# Mutating a minibinder against a bacterial Smr domain-containing protein

The target, an Smr domain-containing protein: MNNKTIEVDLHLGAFMRNTNGLSGEEMLAFSIERMKSVLEKAIADNCKEIRFIHGQGRGLLKNRVYEELQTYLNRGKIRRFEPSFFNEDIVVVSLV

The starting design, a 63-residue minibinder: MMEFDFDFFMDSVNLDKLESVKNQHRLLSALFEKHRGKLSPRAVRQIRRALAILRRRIEELEQ

Predicted starting complex, target first:
Amino acid sequence: MNNKTIEVDLHLGAFMRNTNGLSGEEMLAFSIERMKSVLEKAIADNCKEIRFIHGQGRGLLKNRVYEELQTYLNRGKIRRFEPSFFNEDIVVVSLV
Amino acid sequence: MMEFDFDFFMDSVNLDKLESVKNQHRLLSALFEKHRGKLSPRAVRQIRRALAILRRRIEELEQ
């Protein structure tokens, strides 16, 4: 696992189809919870790095992802996070 | 009608972390209660199955 790059696309609300009735807030909440779950698994598996694709748009998902990552950083659960140098749609999270 | 991808949803849950399981149960329960009338019969069955699994896992982790 340490040599694998894990890349997670948070744009996709893939567990529901035909979702015209779902609010942006509902979709955002599930995307953030999925991000947290995958991050916790990566930490438990001693992965070195995980990447999240959040997109640019209006920045709602990006802002929430950054808020959650800051919480993990403050608690010492991740080493750092920064936007990908070549793609600001991606945040790179260093776990060690 | 709204459809539910059971396998994708369950793969998104960290079943070893009580906080993750509780949060996913809360979010999926709220979605189910709010949108039940729009869900296909298959989606209703699969969401109920997912909720039951999450509830059982919460009980196991709290012991």
């Amino acid at each position: 696992m340490n040599n694998k790059t894990i890349e997670v696309d948070l744009h996709l609300g893939a567990f529901m189809r035909n979702t015209n009735g779902l609010s942006g807030e509902e979709m955002l909440a599930f995307s953030i919870e999925r991000m947290k779950s995958v991050l916790e698994k990566a930490i438990a598996d001693n992965c070195k790095e995980i990447r999240f694709i959040h997109g640019q748009g209006r920045g709602l998902l990006k802002n929430r992802v950054y808020e959650e990552l800051q919480t993990y950083l403050n608690r010492g659960k991740i080493r750092r996070f920064e936007p990908s140098f070549f793609n600001e749609d991606i945040v790179v999270v260093s776990l060690v | 009608m709204m459809e539910f991808d059971f396998d994708f949803f369950m793969d998104s849950v960290n079943l070893d972390k009580l906080e993750s399981v509780k949060n996913q149960h809360r979010l999926l329960s709220a979605l189910f209660e709010k949108h039940r009338g729009k869900l296909s019969p298959r989606a209703v069955r699969q969401i109920r199955r997912a909720l039951a699994i999450l509830r059982r896992r919460i009980e196991e982790l709290e012991q």

The site combines a largely loop-like stretch of the target, from Ala14 to Leu22, with a helix face running from Glu26 to Lys41. The binder's N-terminal loop lies along the first, while its first two helices and the loop between them cover the second.

All structures and binding changes here are computed, and none has been confirmed by measurement. Each round starts from the best design so far, called the baseline.

## Round 1: Asp5Asn

Binder Asp5 rests against target Phe15, and their backbones share a hydrogen bond. There is reason to expect that Asp5Asn makes binding neither stronger nor weaker. Both contacts survive, suggesting that the negative charge matters little. Asp5 stays.

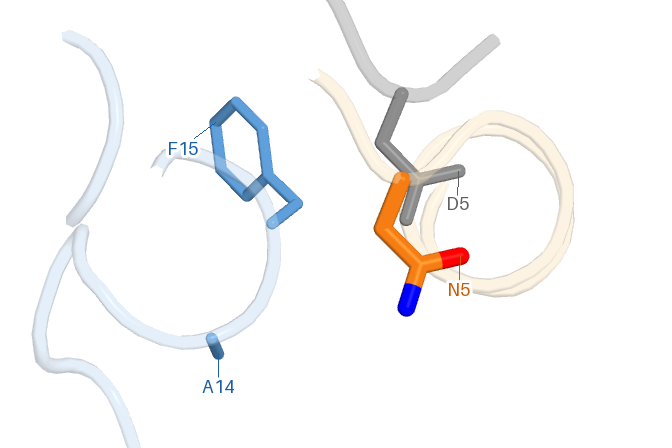
Asp5Asn beside target Ala14 and Phe15, with the old side chain gray, the new one orange and target residues blue. Each close-up shows one of several predicted models, with close polar atoms joined by dashes; the text follows the consensus of the predictions, so the two can differ.

## Round 2: Lys38Glu

Lys38, on binder helix 2, only grazes target Gly21. Given Lys38Glu, the variant is expected to roughly equal the baseline in binding. Glutamate is just as peripheral, which may be why reversing the charge does little, although binder Met2 picks up target Thr19. The baseline stands.

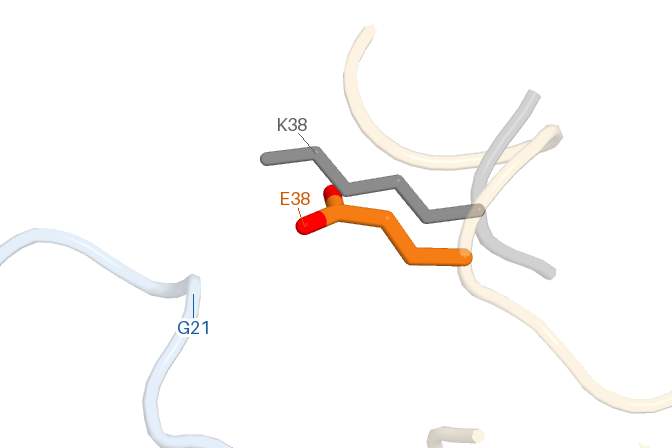
Lys38Glu beside target Gly21.

## Round 3: Glu19Trp

Glu19, on binder helix 2, has no lasting contact with the target. The predicted outcome for Glu19Trp is essentially no change in affinity. Tryptophan reaches target Lys36 and Glu40, so added contact need not bring a benefit. Glu19 stays.

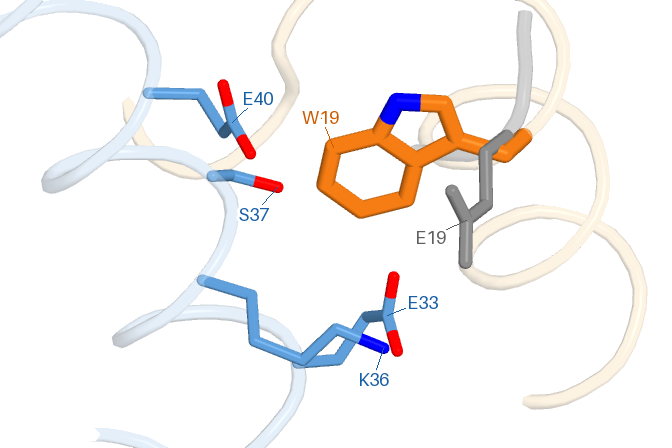
Glu19Trp with target Glu33, Lys36, Ser37 and Glu40.

## Round 4: Met1Thr

Binder Met1 makes a backbone hydrogen bond to target Asn18. The Met1Thr substitution is modelled as neutral for affinity. Threonine keeps the bond, which presumably needs no particular side chain. Met1 is retained.

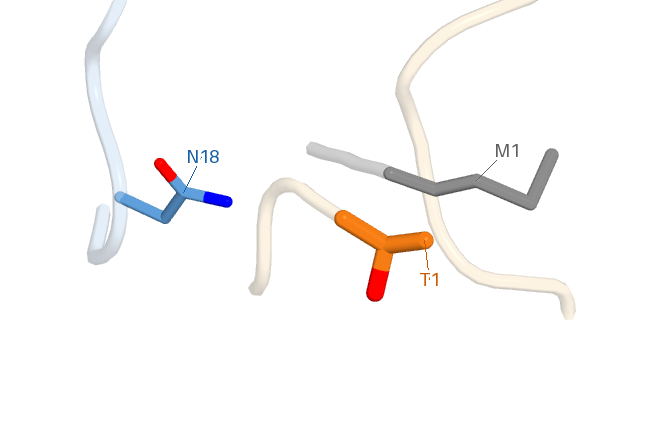
Met1Thr beside target Asn18.

## Round 5: Arg48Glu

Arg48 sits on binder helix 3, away from the interface. For the Arg48Glu variant, predicted binding persists about unchanged. Glutamate also makes no contact, so the charge is probably too remote to matter. The mutation is set aside.

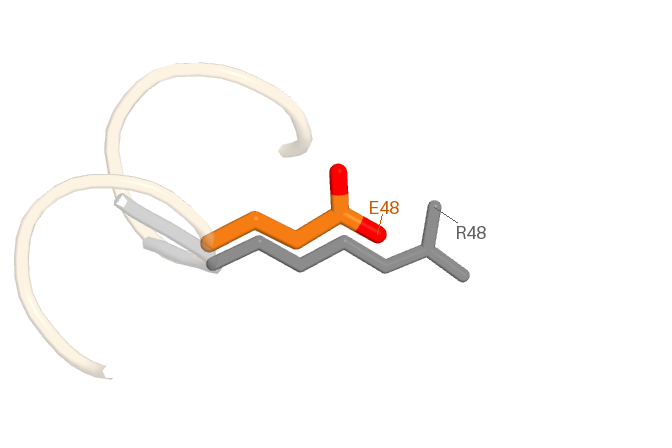
Arg48Glu, with no target residue near enough to draw.

## Round 6: Ser20Leu

Ser20, on binder helix 2, hydrogen-bonds to target Ser37. Carrying Ser20Leu, the binder is predicted to bind better than the baseline. Leucine gives up that bond but lies against target Lys36, Ser37 and Glu40. Even charged residues have nonpolar carbon stems, and covering these may be worth more than one small polar contact. Leu20 joins the baseline.

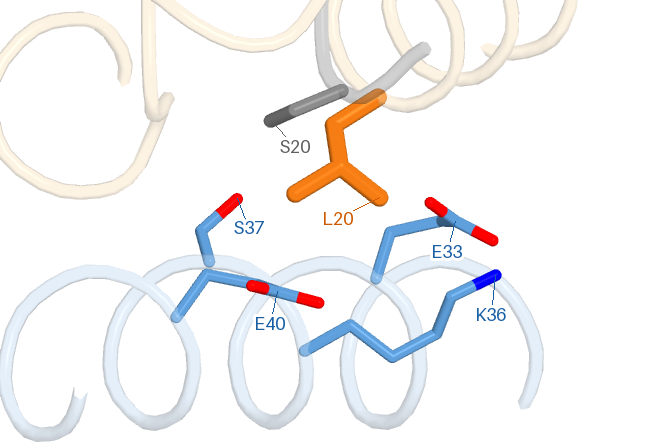
Ser20Leu with target Glu33, Lys36, Ser37 and Glu40.

## Round 7: Met2Val, Glu3Phe and Asn14Arg

All three are binder loop positions. Met2 touches target Met16 and Leu22, Glu3 pairs backbones with target Arg17, and Asn14 meets target Ser37 through packing and a backbone hydrogen bond. There is reason to expect that together these mutations make binding much weaker. The variant cannot be placed reliably on the target, so neither its contacts nor a single culprit can be identified. All three are dropped.

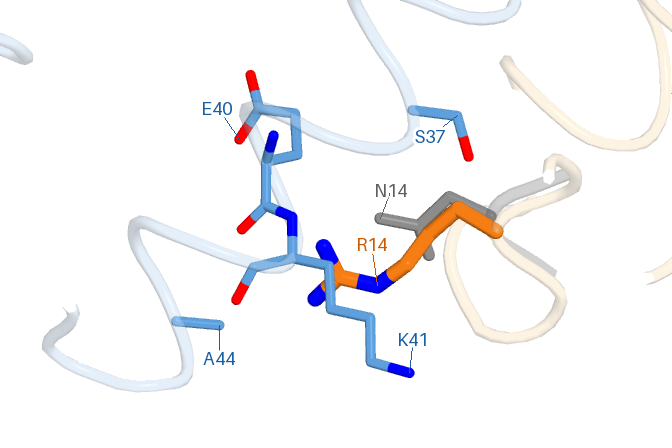
Asn14Arg with target Ser37, Glu40, Lys41 and Ala44.

## Round 8: Lys17Ser, Gln24Phe and Lys38Glu

These binder residues make only glancing contacts: loop residue Lys17 with target Glu40, Gln24 on helix 2 with target Phe30, Glu33 and Arg34, and Lys38 with target Gly21. Given all three mutations, the variant is expected to surpass the baseline in binding.

Phe24 settles against target Glu33, Arg34 and Ser37, while Ser17 and Glu38 remain marginal. Binder Met2 gains target Thr19, and binder Leu20 loses target Glu40. The ring's packing is a plausible explanation, but its contribution is not isolated. All three are carried forward.

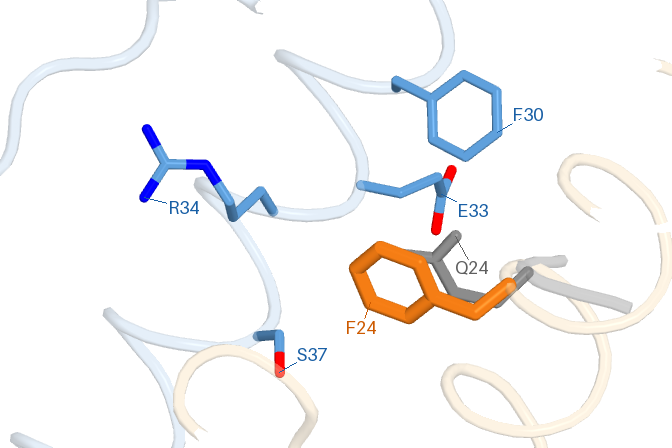
Gln24Phe with target Phe30, Glu33, Arg34 and Ser37.

## Round 9: Phe8Val

Phe8, on binder helix 1, contacts target Ala14, Phe15 and Arg34. The predicted outcome for Phe8Val is a loss of affinity. Valine keeps the first two contacts but misses Arg34, and probably covers less surface than the ring. Phe8 stays.

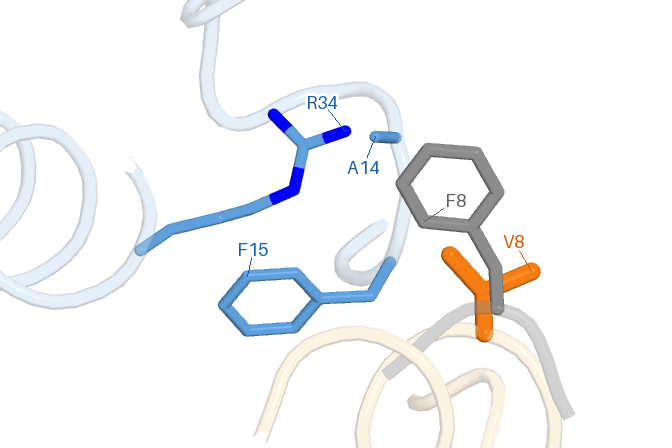
Phe8Val with target Ala14, Phe15 and Arg34.

## Round 10: Asn14Ser

Binder Asn14 now touches target Ser37 and Lys41, with a backbone hydrogen bond to Ser37. The Asn14Ser substitution reduces computed affinity. Serine preserves the Ser37 interactions but seems too short for Lys41. Binder Phe24 also loses target Arg34, while binder Leu20 regains target Glu40, so the cost may not be purely local. Asn14 is retained.

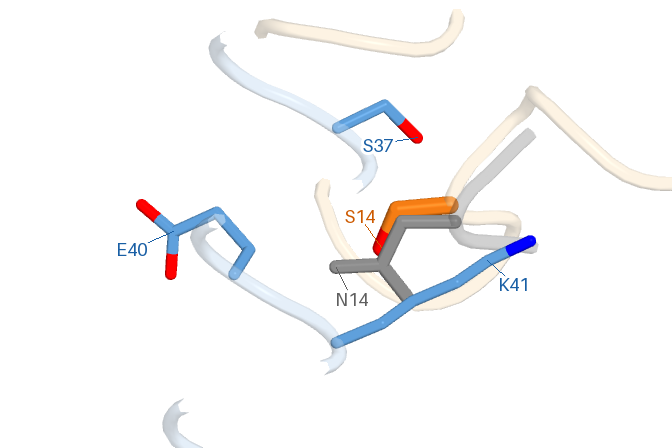
Asn14Ser with target Ser37, Glu40 and Lys41.

## Round 11: Phe9Trp

Phe9, on binder helix 1, leans on target Phe15. For the Phe9Trp variant, modelled binding remains about the same. Tryptophan meets the same partner, so either ring apparently serves. Elsewhere, binder Leu20 gains target Glu40 and binder Phe24 loses target Ser37. The baseline stands.

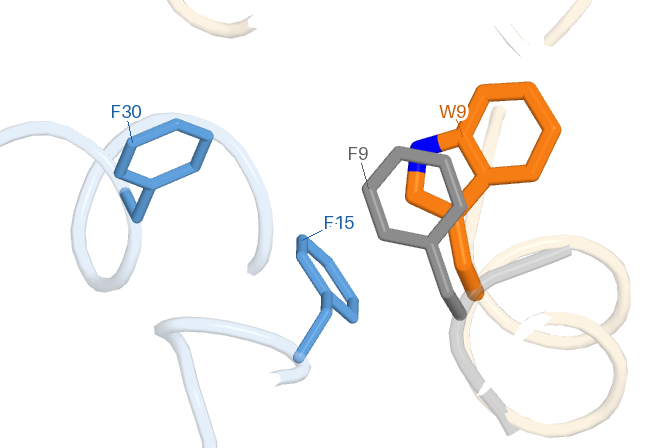
Phe9Trp with target Phe15 and Phe30.

## Round 12: Phe24Lys

Binder Phe24 covers target Glu33, Arg34 and Ser37. Carrying Phe24Lys, the binder is predicted to be severely impaired in binding, and no dependable bound arrangement emerges. Since glutamine allowed a complex earlier, losing the ring may be only part of the cost: a positive charge near Arg34 could add to it. Phe24 stays.

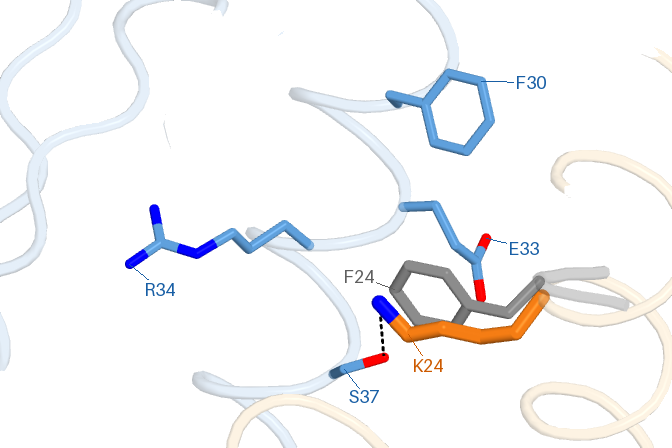
Phe24Lys with target Phe30, Glu33, Arg34 and Ser37.

## Round 13: Phe4Val

Phe4, in the binder's N-terminal loop, nestles against target Phe15 and Met16. There is reason to expect that Phe4Val makes binding weaker. Valine touches target Leu22 instead, binder Met2 loses target Met16 and Thr19, and the hydrogen bond to target Asn18 passes from binder Met1 to Glu3. This suggests that the ring positions the whole loop. Phe4 is retained.

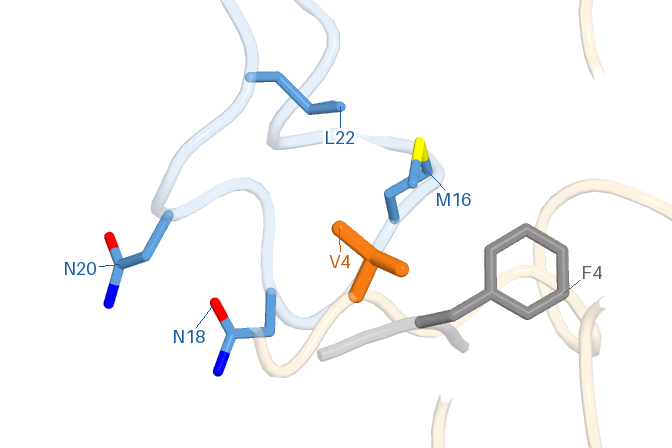
Phe4Val with target Met16, Asn18, Asn20 and Leu22, the old binder overlaid on the new pose.

## Round 14: His35Ser

His35, on binder helix 2, touches target Leu22 and Glu26 and hydrogen-bonds to the latter. Given His35Ser, the variant is expected to fall far short of the baseline in binding. Serine merely brushes target Gly21 and Leu22, probably lacking the reach for either of histidine's roles. A new contact between binder Lys34 and target Glu26 does not compensate. His35 stays.

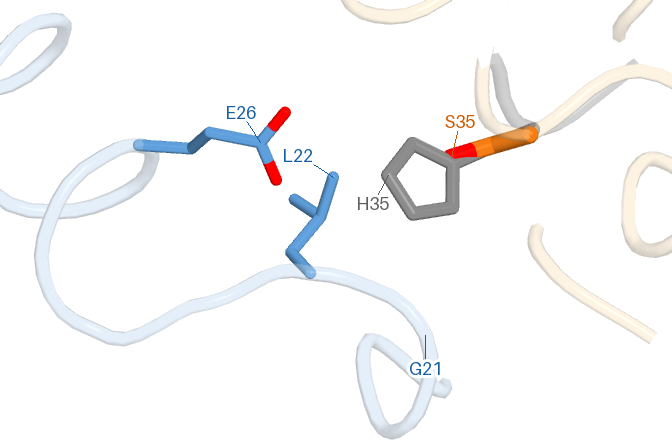
His35Ser with target Gly21, Leu22 and Glu26.

## Round 15: Phe4Gln

Binder Phe4 again starts against target Phe15 and Met16. The predicted outcome for Phe4Gln is a large loss of affinity. The variant's placement is too uncertain to assign contacts. Read alongside valine, polar glutamine suggests that this position needs both bulk and hydrophobicity. The mutation is discarded.

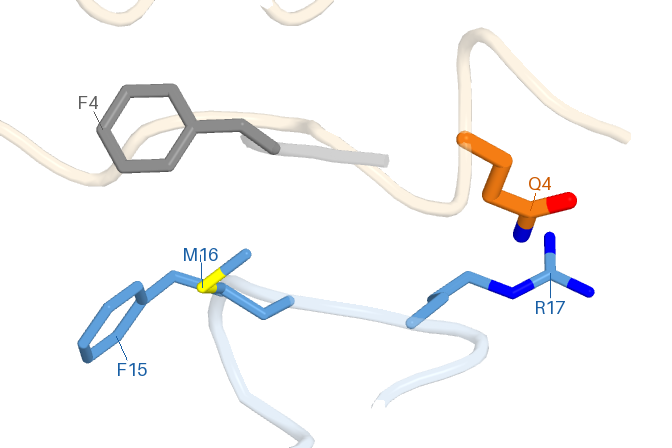
Phe4Gln with target Phe15, Met16 and Arg17, the variant overlaid on the earlier design's pose.

## Round 16: Phe32Leu

Phe32, on binder helix 2, makes no consistent target contact. The Phe32Leu substitution enhances predicted affinity. Leucine makes none either, and binder Met2 loses target Met16, so the contacts do not explain the gain. Leu32 enters the baseline.

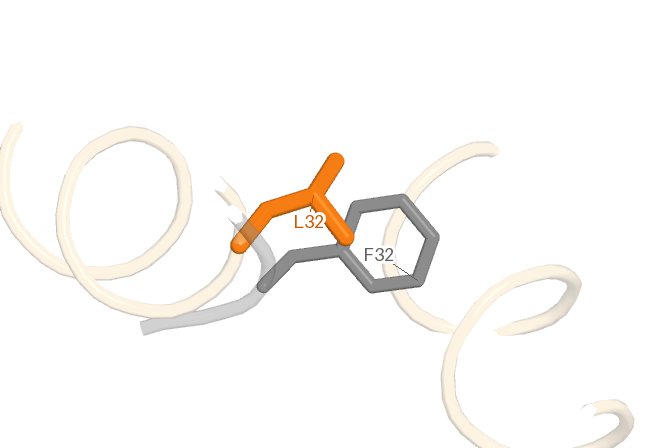
Phe32Leu, with no target residue near enough to draw.

## Round 17: Asp5Tyr

Binder Asp5 still touches target Phe15 and pairs with its backbone. For the Asp5Tyr variant, binding is predicted to improve. Tyrosine keeps both interactions and extends over target Met16 and Arg17. Binder Met2 recovers target Met16, while binder Phe8 loses target Ala14. Because asparagine made no difference, the ring's added surface is a likelier cause than charge removal. Tyr5 is adopted.

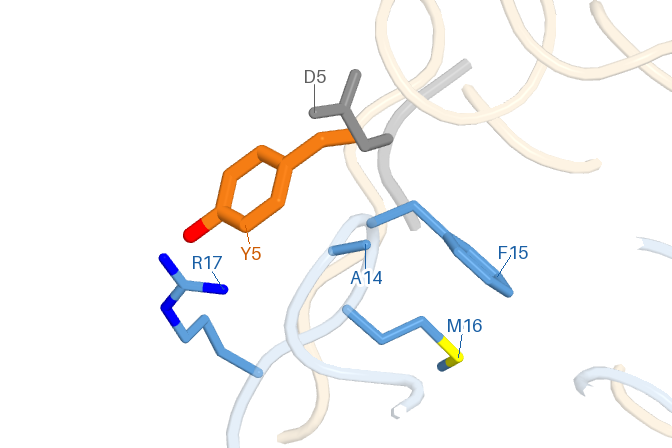
Asp5Tyr with target Ala14, Phe15, Met16 and Arg17.

## Round 18: Leu27Phe

Leu27, on binder helix 2, fits against target Ala29, Phe30 and Glu33. Carrying Leu27Phe, the binder is expected to bind far less well than the baseline. No trustworthy complex emerges, perhaps because a rigid ring cannot fit where leucine sits between the helices. Leu27 stays.

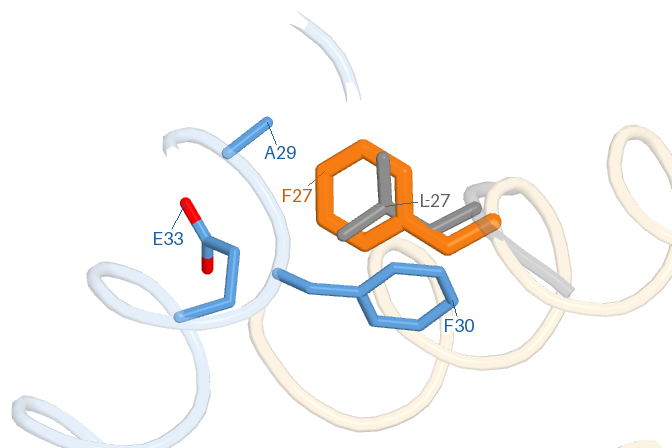
Leu27Phe with target Ala29, Phe30 and Glu33.

## The resulting design

The best design comes from round 17 and carries Asp5Tyr, Lys17Ser, Ser20Leu, Gln24Phe, Phe32Leu and Lys38Glu. It is predicted to bind far better than the starting design, with a confidently modelled interface.

Its sequence: MMEFYFDFFMDSVNLDSLELVKNFHRLLSALLEKHRGELSPRAVRQIRRALAILRRRIEELEQ

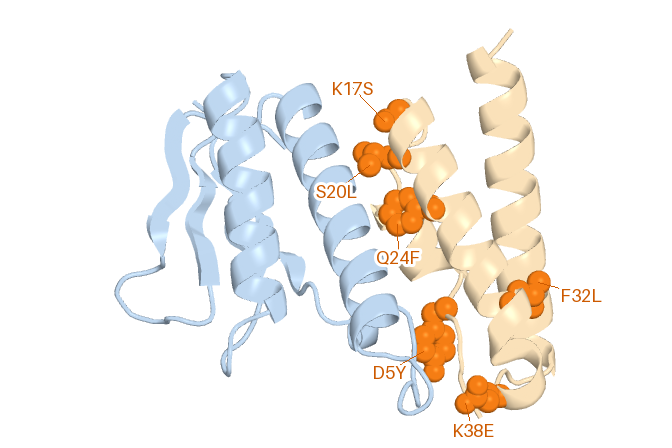
The final complex, with the target pale blue, the binder pale orange and side chains that differ from the start as orange spheres.

## What this target wants from a binder

Around target Phe15 and Met16, the predictions favor aromatic side chains: binder Phe4, Tyr5 and Phe8, with phenylalanine or tryptophan at position 9. Backbone hydrogen bonds from binder positions 1, 3 and 5 accompany this packing.

Along the target helix, they favor fitted hydrophobic residues despite the many charges there: leucine at binder positions 20 and 27, and probably phenylalanine at 24. Polar residues with enough reach flank this patch, binder His35 meeting target Glu26 and binder Asn14 meeting target Ser37 and Lys41. Binder Leu32 is also favored, for unexplained reasons.

The predictions argue against shrinking binder positions 4, 8, 14 or 35, and against glutamine at 4, lysine at 24 or phenylalanine at 27. Reversing a peripheral charge or adding tryptophan at position 19 brings no predicted benefit alone.